# Designing a minibinder against GrpB

The target is a GrpB protein from Bacillota, or possibly one domain of it.

Target sequence: MPGLCAKPIIDILLVVKDSADESAYVPDLEEDGYTLRIREPDWFQHRLFKGPDTDINLHVFSKGSSEIDRMLRFRNWLRINHSDRDKYANVKRNLAHRKWKHVQDYADAKGSIVQEIMGRANVVNEKKG

Starting binder, 63 residues: MRRRGRVLRAETRRGYDVIGDFDDDDGIFEVRVIDARTGRVVARYRVKSLREALRVILAWARR

The site centers on a target strand running from Ile10 to Val16. The binder's first strand pairs with it, while the binder's helix lies against target Ile10, Ile12, Leu14, Leu29, Tyr34, Ile56 and Leu58. Target Glu31 and Asp32 form an acidic rim, and Arg75 and Arg79 a basic one.

All structures and changes in binding here are computed by a model, not measured. Each design adds its mutations, always in the binder, to the best design so far and is compared with it.

## The helix face and the paired strand

The first design, A36V with L58Q, is predicted to be deleterious. Binder Leu58 lies against target Ile10, Ile12 and Ile56. Glutamine keeps only Ile56 of these and hydrogen-bonds to target Tyr34, while Val36, in a binder loop, makes a backbone hydrogen bond to target Arg85. The pose shifts, and the new bonds probably do not repay the lost nonpolar packing.

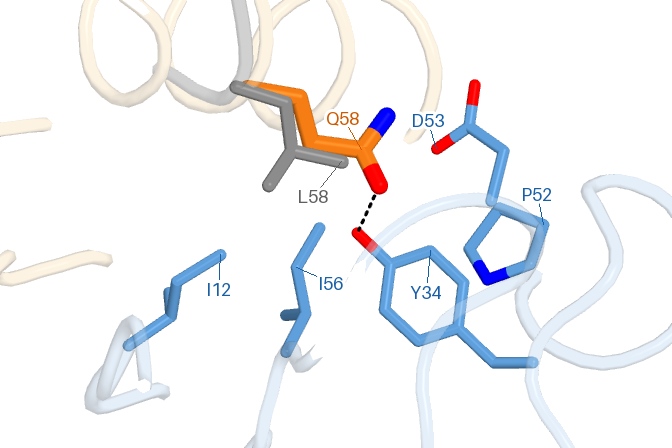
L58Q near target Ile12, Tyr34 and Ile56, with the old binder laid onto the new pose (old side chain gray, new orange, target residues blue). Each close-up shows one of several predicted models, with close polar atoms joined by dashes; some don't hold up in repeat predictions, and the text doesn't count them.

R51H with L54Y is inferior by the score. In the helix, His51 trades arginine's salt bridges with target Glu31 and Asp32 for a hydrogen bond to Asp32. Tyr54 keeps target Tyr34 and reaches Leu29, but gives up leucine's contacts with target Ile12 and Leu58. Either loss could be responsible.

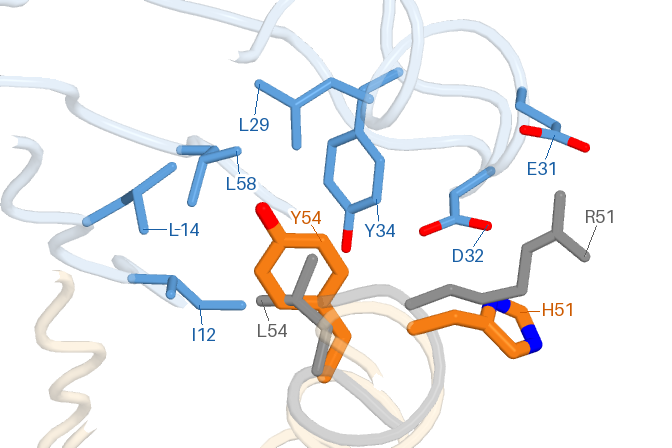
L54Y and R51H beside target Ile12, Leu29, Glu31, Asp32 and Tyr34.

Combining L8F with A61Y is predicted to be deleterious. On the binder's strand, Leu8 rests on target Leu14, whereas phenylalanine only grazes Ile12 and Leu13. Near the helix end, Tyr61 meets target Ile10 just as alanine does, so the added bulk finds no new partner. The starting binder remains the best design so far.

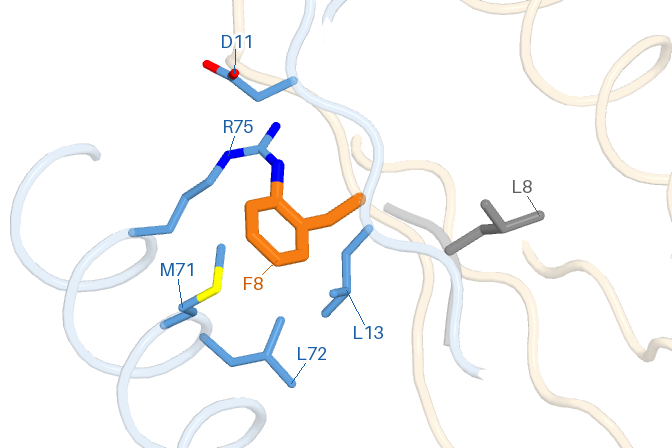
L8F near target Asp11 and Leu13, with the old binder laid onto the new pose.

R9M with L58I is predicted to be beneficial and becomes the best design so far. Met9 preserves arginine's backbone pairing with target Leu13 and its packing on Leu13 and Leu72. Binder Ile58 holds target Ile12 and Ile56 but lets go of Ile10. The contacts do not explain the gain, though removing a positive charge near target Arg75 may help.

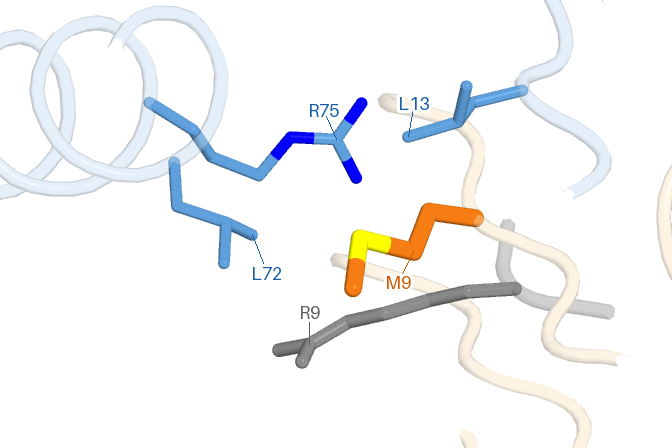
R9M beside target Leu13, Leu72 and Arg75.

The design carrying R6L and L8F is inferior by the score. Arg6, in the loop before the binder's strand, touches target Val16 and hydrogen-bonds to the backbone of Ala24. Leucine keeps the packing but cannot make that bond, the clearest loss here, since Phe8 stays on target Leu14.

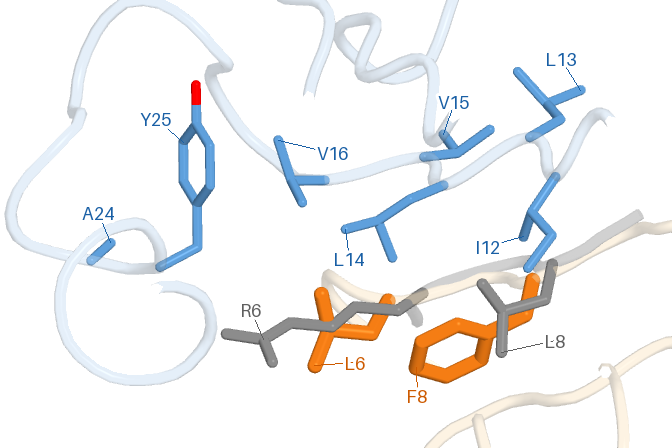
R6L and L8F near target Leu14, Val16 and Ala24.

## The nonpolar patch around target Ile12

D17E with L54V is predicted to be deleterious. Asp17, on the binder's second strand, forms a salt bridge with target Arg79 that the longer glutamate fails to keep. The shorter Val54 retains target Tyr34 but no longer reaches Ile12, and binder Ile58 also leaves Ile12. A new salt bridge from binder Glu11 to target Arg75 apparently cannot compensate.

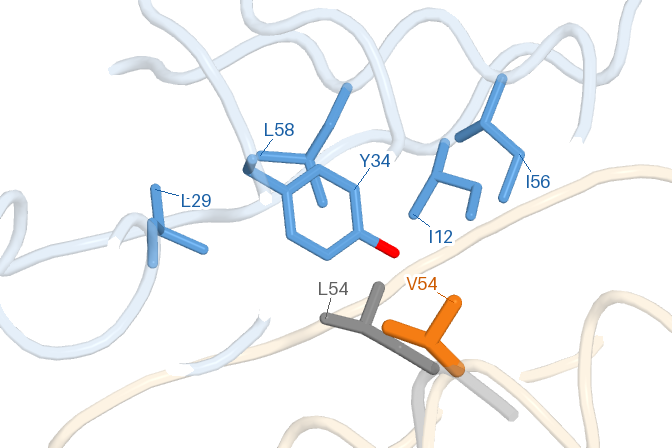
L54V near target Ile12, Leu29 and Tyr34.

R6Y with L54Q is far inferior by the score. The model cannot place this binder with confidence, so its contacts are unknown. The mutations remove the arginine that bonds to target Ala24 and put a polar amide where leucine covers target Ile12 and Tyr34. Burying that amide would plausibly be costly.

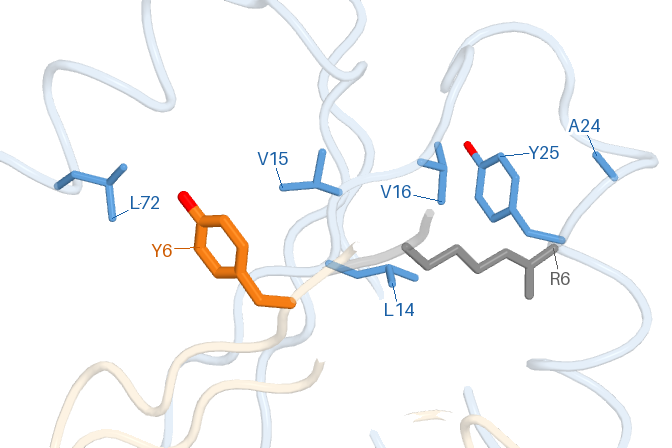
R6Y laid onto the earlier design's pose, near target Val16, Ala24 and Tyr25.

Pairing L8V with L54F is predicted to be deleterious. Phe54 keeps target Ile12 and Tyr34 and adds Leu29 and Leu58, but Val8 merely brushes the target strand where leucine sits firmly on Leu14. The shorter strand residue may cost more than the ring adds, or the ring may crowd the patch.

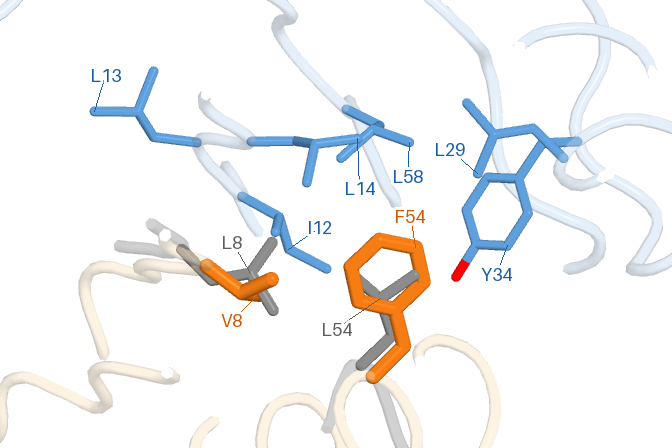
L54F and L8V among target Ile12, Leu14, Leu29, Tyr34 and Leu58.

V7T with A10T is superior by the score, and both mutations are carried forward. Thr7 keeps the backbone pairing with target Val15, although valine's packing there disappears. Binder Thr10 stays on target Ile12 and adds a hydrogen bond to the backbone of Asp11. Threonine suits strands and offers both a methyl and a hydroxyl, so that bond is a plausible source of the gain.

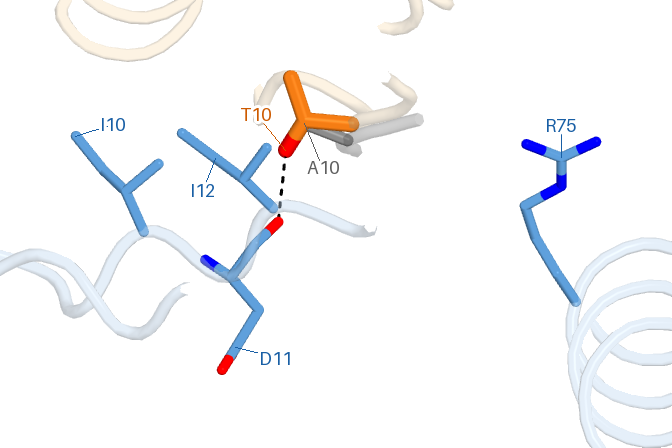
A10T beside target Ile10, Asp11 and Ile12.

M9Y with A36E is predicted to be neutral and is not kept. Tyr9 maintains methionine's pairing and packing with target Leu13 and also leans on Arg75. Glu36 gains a salt bridge with target Lys92 and a backbone hydrogen bond to Arg85. Meanwhile binder Glu11 and Asp17 lose salt bridges with target Arg79 and Arg75, respectively, so the changes may cancel.

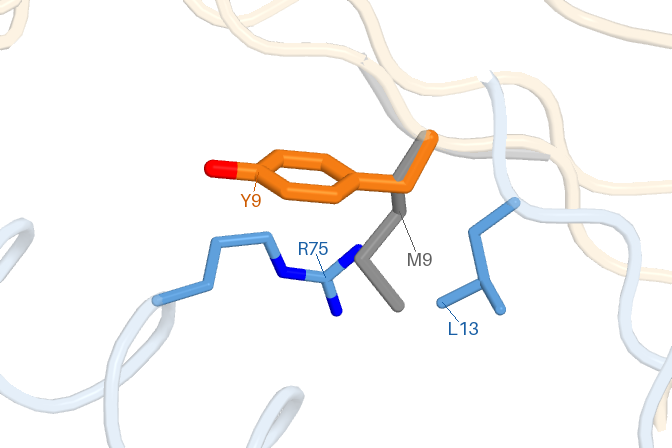
M9Y near target Leu13 and Arg75, with the old binder laid onto the new pose.

For L8A with L54R, the prediction is strongly deleterious, and no reliable pose emerges. Alanine is probably too short to replace leucine on target Leu14, and arginine brings a charge to the spot covering target Ile12 and Tyr34. Both strip a leucine from the nonpolar center, so their effects cannot be separated.

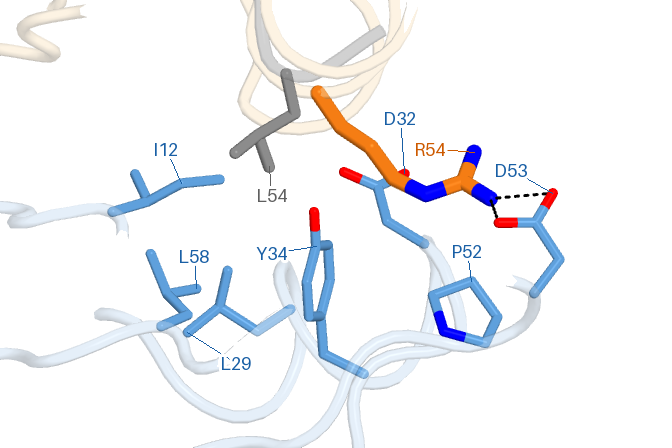
L54R near target Ile12, Leu29, Asp32 and Tyr34.

## The leading loop and the end of the helix

R6W with R55D is predicted to be beneficial and gives a new best design so far. Trp6 exchanges arginine's hydrogen bond to target Ala24 for packing across Leu14, Val16 and Tyr25, a surface well suited to a broad ring. Binder Arg51 gains a backbone hydrogen bond to target Asp32, and Leu54 reaches target Leu58. Binder position 55 has no lasting target contact before or after, so tryptophan is the likelier contributor, though an indirect effect of the charge reversal is possible.

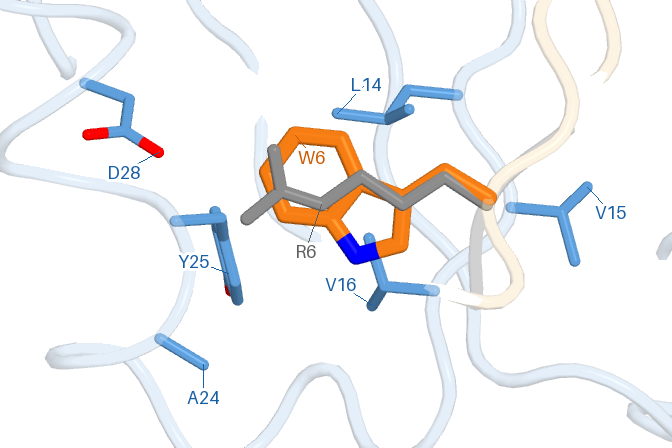
R6W beside target Leu14, Val16, Ala24 and Tyr25.

L8F with A61M is inferior by the score. Phe8 now spans target Ile12, Leu14 and Leu58, while binder Leu54 loses Ile12 and Leu58, as though displaced by the ring. Met61 meets only target Ile10, as alanine does, and binder Arg13 leaves target Pro8. Every design containing Phe8 falls short, though it is never tested alone.

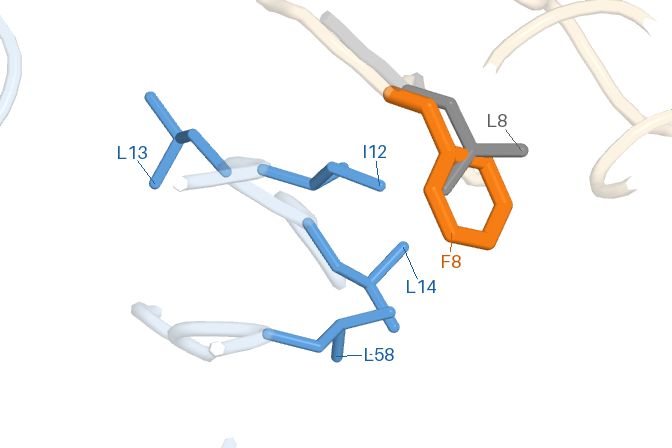
L8F among target Ile12, Leu14 and Leu58.

T10V with R62D is predicted to be deleterious. Binder Val10 still touches target Ile12 but lacks the hydroxyl to bond with the Asp11 backbone. At the helix end, Arg62 lies on target Ile10 and forms a salt bridge with target Asp55. Aspartate loses the bridge and most of that packing, and may be repelled by the acidic loop.

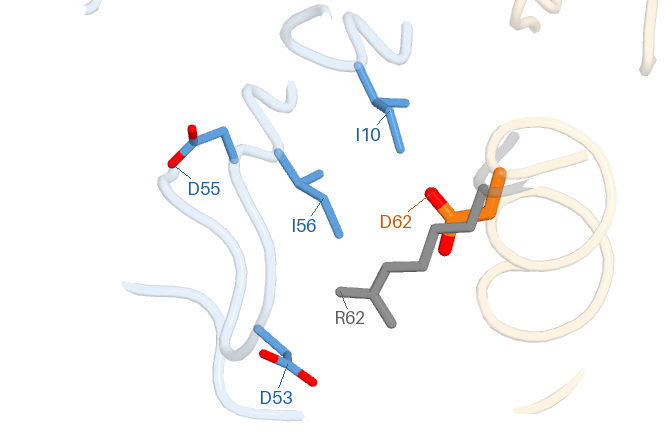
R62D near target Ile10, Asp53 and Asp55.

The combination of L54V and I57Y is far inferior by the score, leaving the binder without a dependable pose. Both original helix residues cover target Ile12. Val54 appears in an earlier design with a milder loss, which suggests that tyrosine fits poorly at 57, although the rest of the binder also differs.

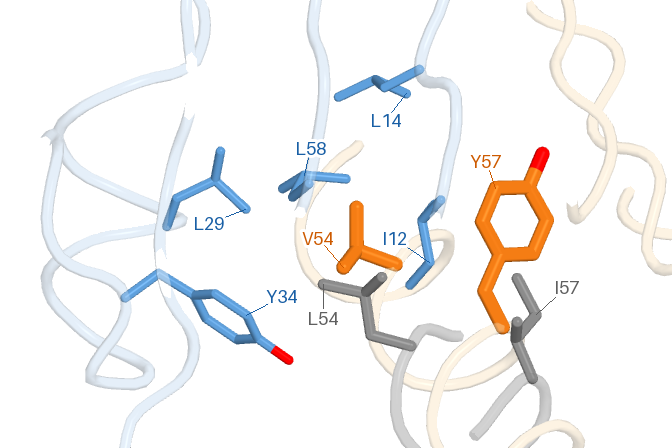
L54V and I57Y near target Ile12, Leu14, Tyr34 and Leu58.

W6I with R62K is predicted to be deleterious. Ile6 makes only glancing contact with target Leu14 and Val15, giving up tryptophan's broad coverage. Lys62 stays on target Ile10 and moves its salt bridge from target Asp55 to Asp53. The loss at position 6 looks the larger, and binder Arg51 and Leu54 also lose their holds on the target's Asp32 backbone pairing and Leu58, respectively.

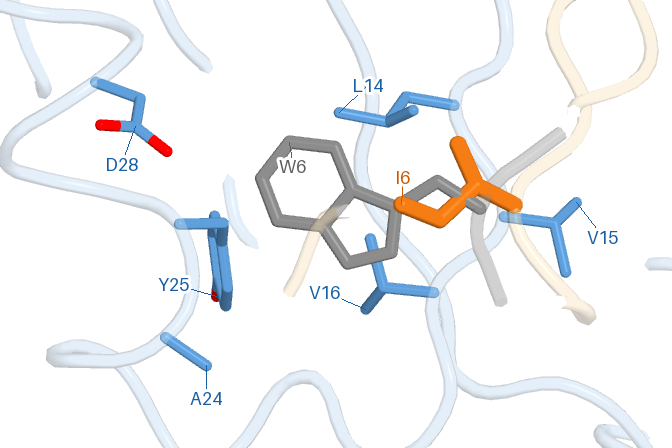
W6I near target Leu14, Val15, Val16 and Tyr25.

I57V with R62M is inferior by the score. Val57 still reaches target Ile12 and Met62 still lies on target Ile10, but the salt bridge with target Asp55 is gone. Binder Arg51 again loses its backbone bond to target Asp32, and Leu54 its contact with target Leu58. Both the missing charge and the smaller side chain could contribute.

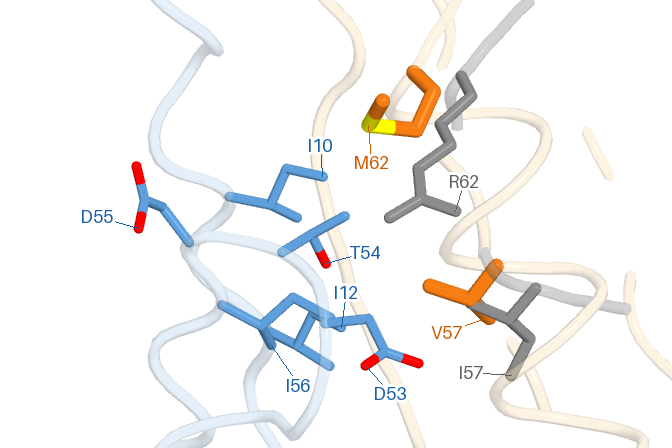
R62M and I57V near target Ile10, Ile12 and Asp55.

## The strand beside target Leu13 and Val15

T7V with M9Y is predicted to be neutral, so the best design so far stands. Backbone pairing with target Val15 and Leu13 survives. Tyr9 packs on Leu13 and adds a hydrogen bond to target Arg75, and binder Arg2 touches target Ala24, with no net benefit. Restoring valine without an evident penalty hints that A10T matters more than V7T.

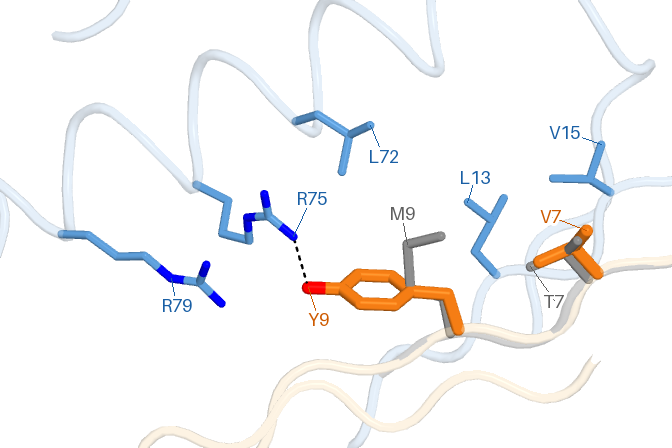
M9Y and T7V beside target Leu13, Val15 and Arg75.

## What this target wants

The best design overall carries R6W, V7T, R9M, A10T, R55D and L58I. It is far superior to the starting binder by the score, and its interface is predicted with confidence.

Final sequence: MRRRGWTLMTETRRGYDVIGDFDDDDGIFEVRVIDARTGRVVARYRVKSLREALDVIIAWARR

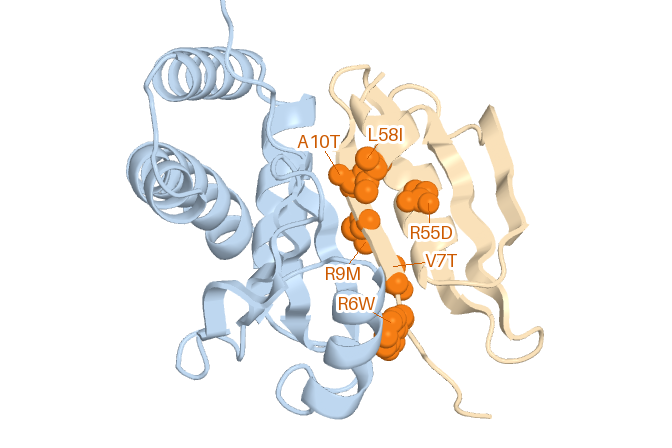
The final complex, with the target pale blue, the binder pale orange and the side chains that differ from the start as orange spheres.

Because mutations come in pairs, the preferences of single positions are inferences. The predictions favor a binder strand whose backbone pairs with target Val15 and Leu13 through positions 7 and 9. These appear tolerant, taking threonine or valine at 7 and methionine or tyrosine at 9. Around them, the model prefers tryptophan at 6 over target Leu14, Val16 and Tyr25, leucine at 8 on Leu14, and threonine at 10 to touch Ile12 and bond to the Asp11 backbone.

On the helix, the predictions favor medium-sized aliphatic side chains: binder Leu54, Ile57 and Ile58 together cover target Ile12, and Ala61 suffices against target Ile10. Complementary charges belong at the rim, with binder Asp17 facing target Arg75 and Arg79, Arg51 beside target Asp32, and Arg62 facing target Asp55.

The predictions argue against replacing either binder leucine at 8 or 54, above all with a polar or charged residue at 54. Designs with a ring at 57, glutamine at 58, extra bulk at 61 or an acid at 62 also fare worse. Additional contacts are not enough when they displace those already covering the target's nonpolar center.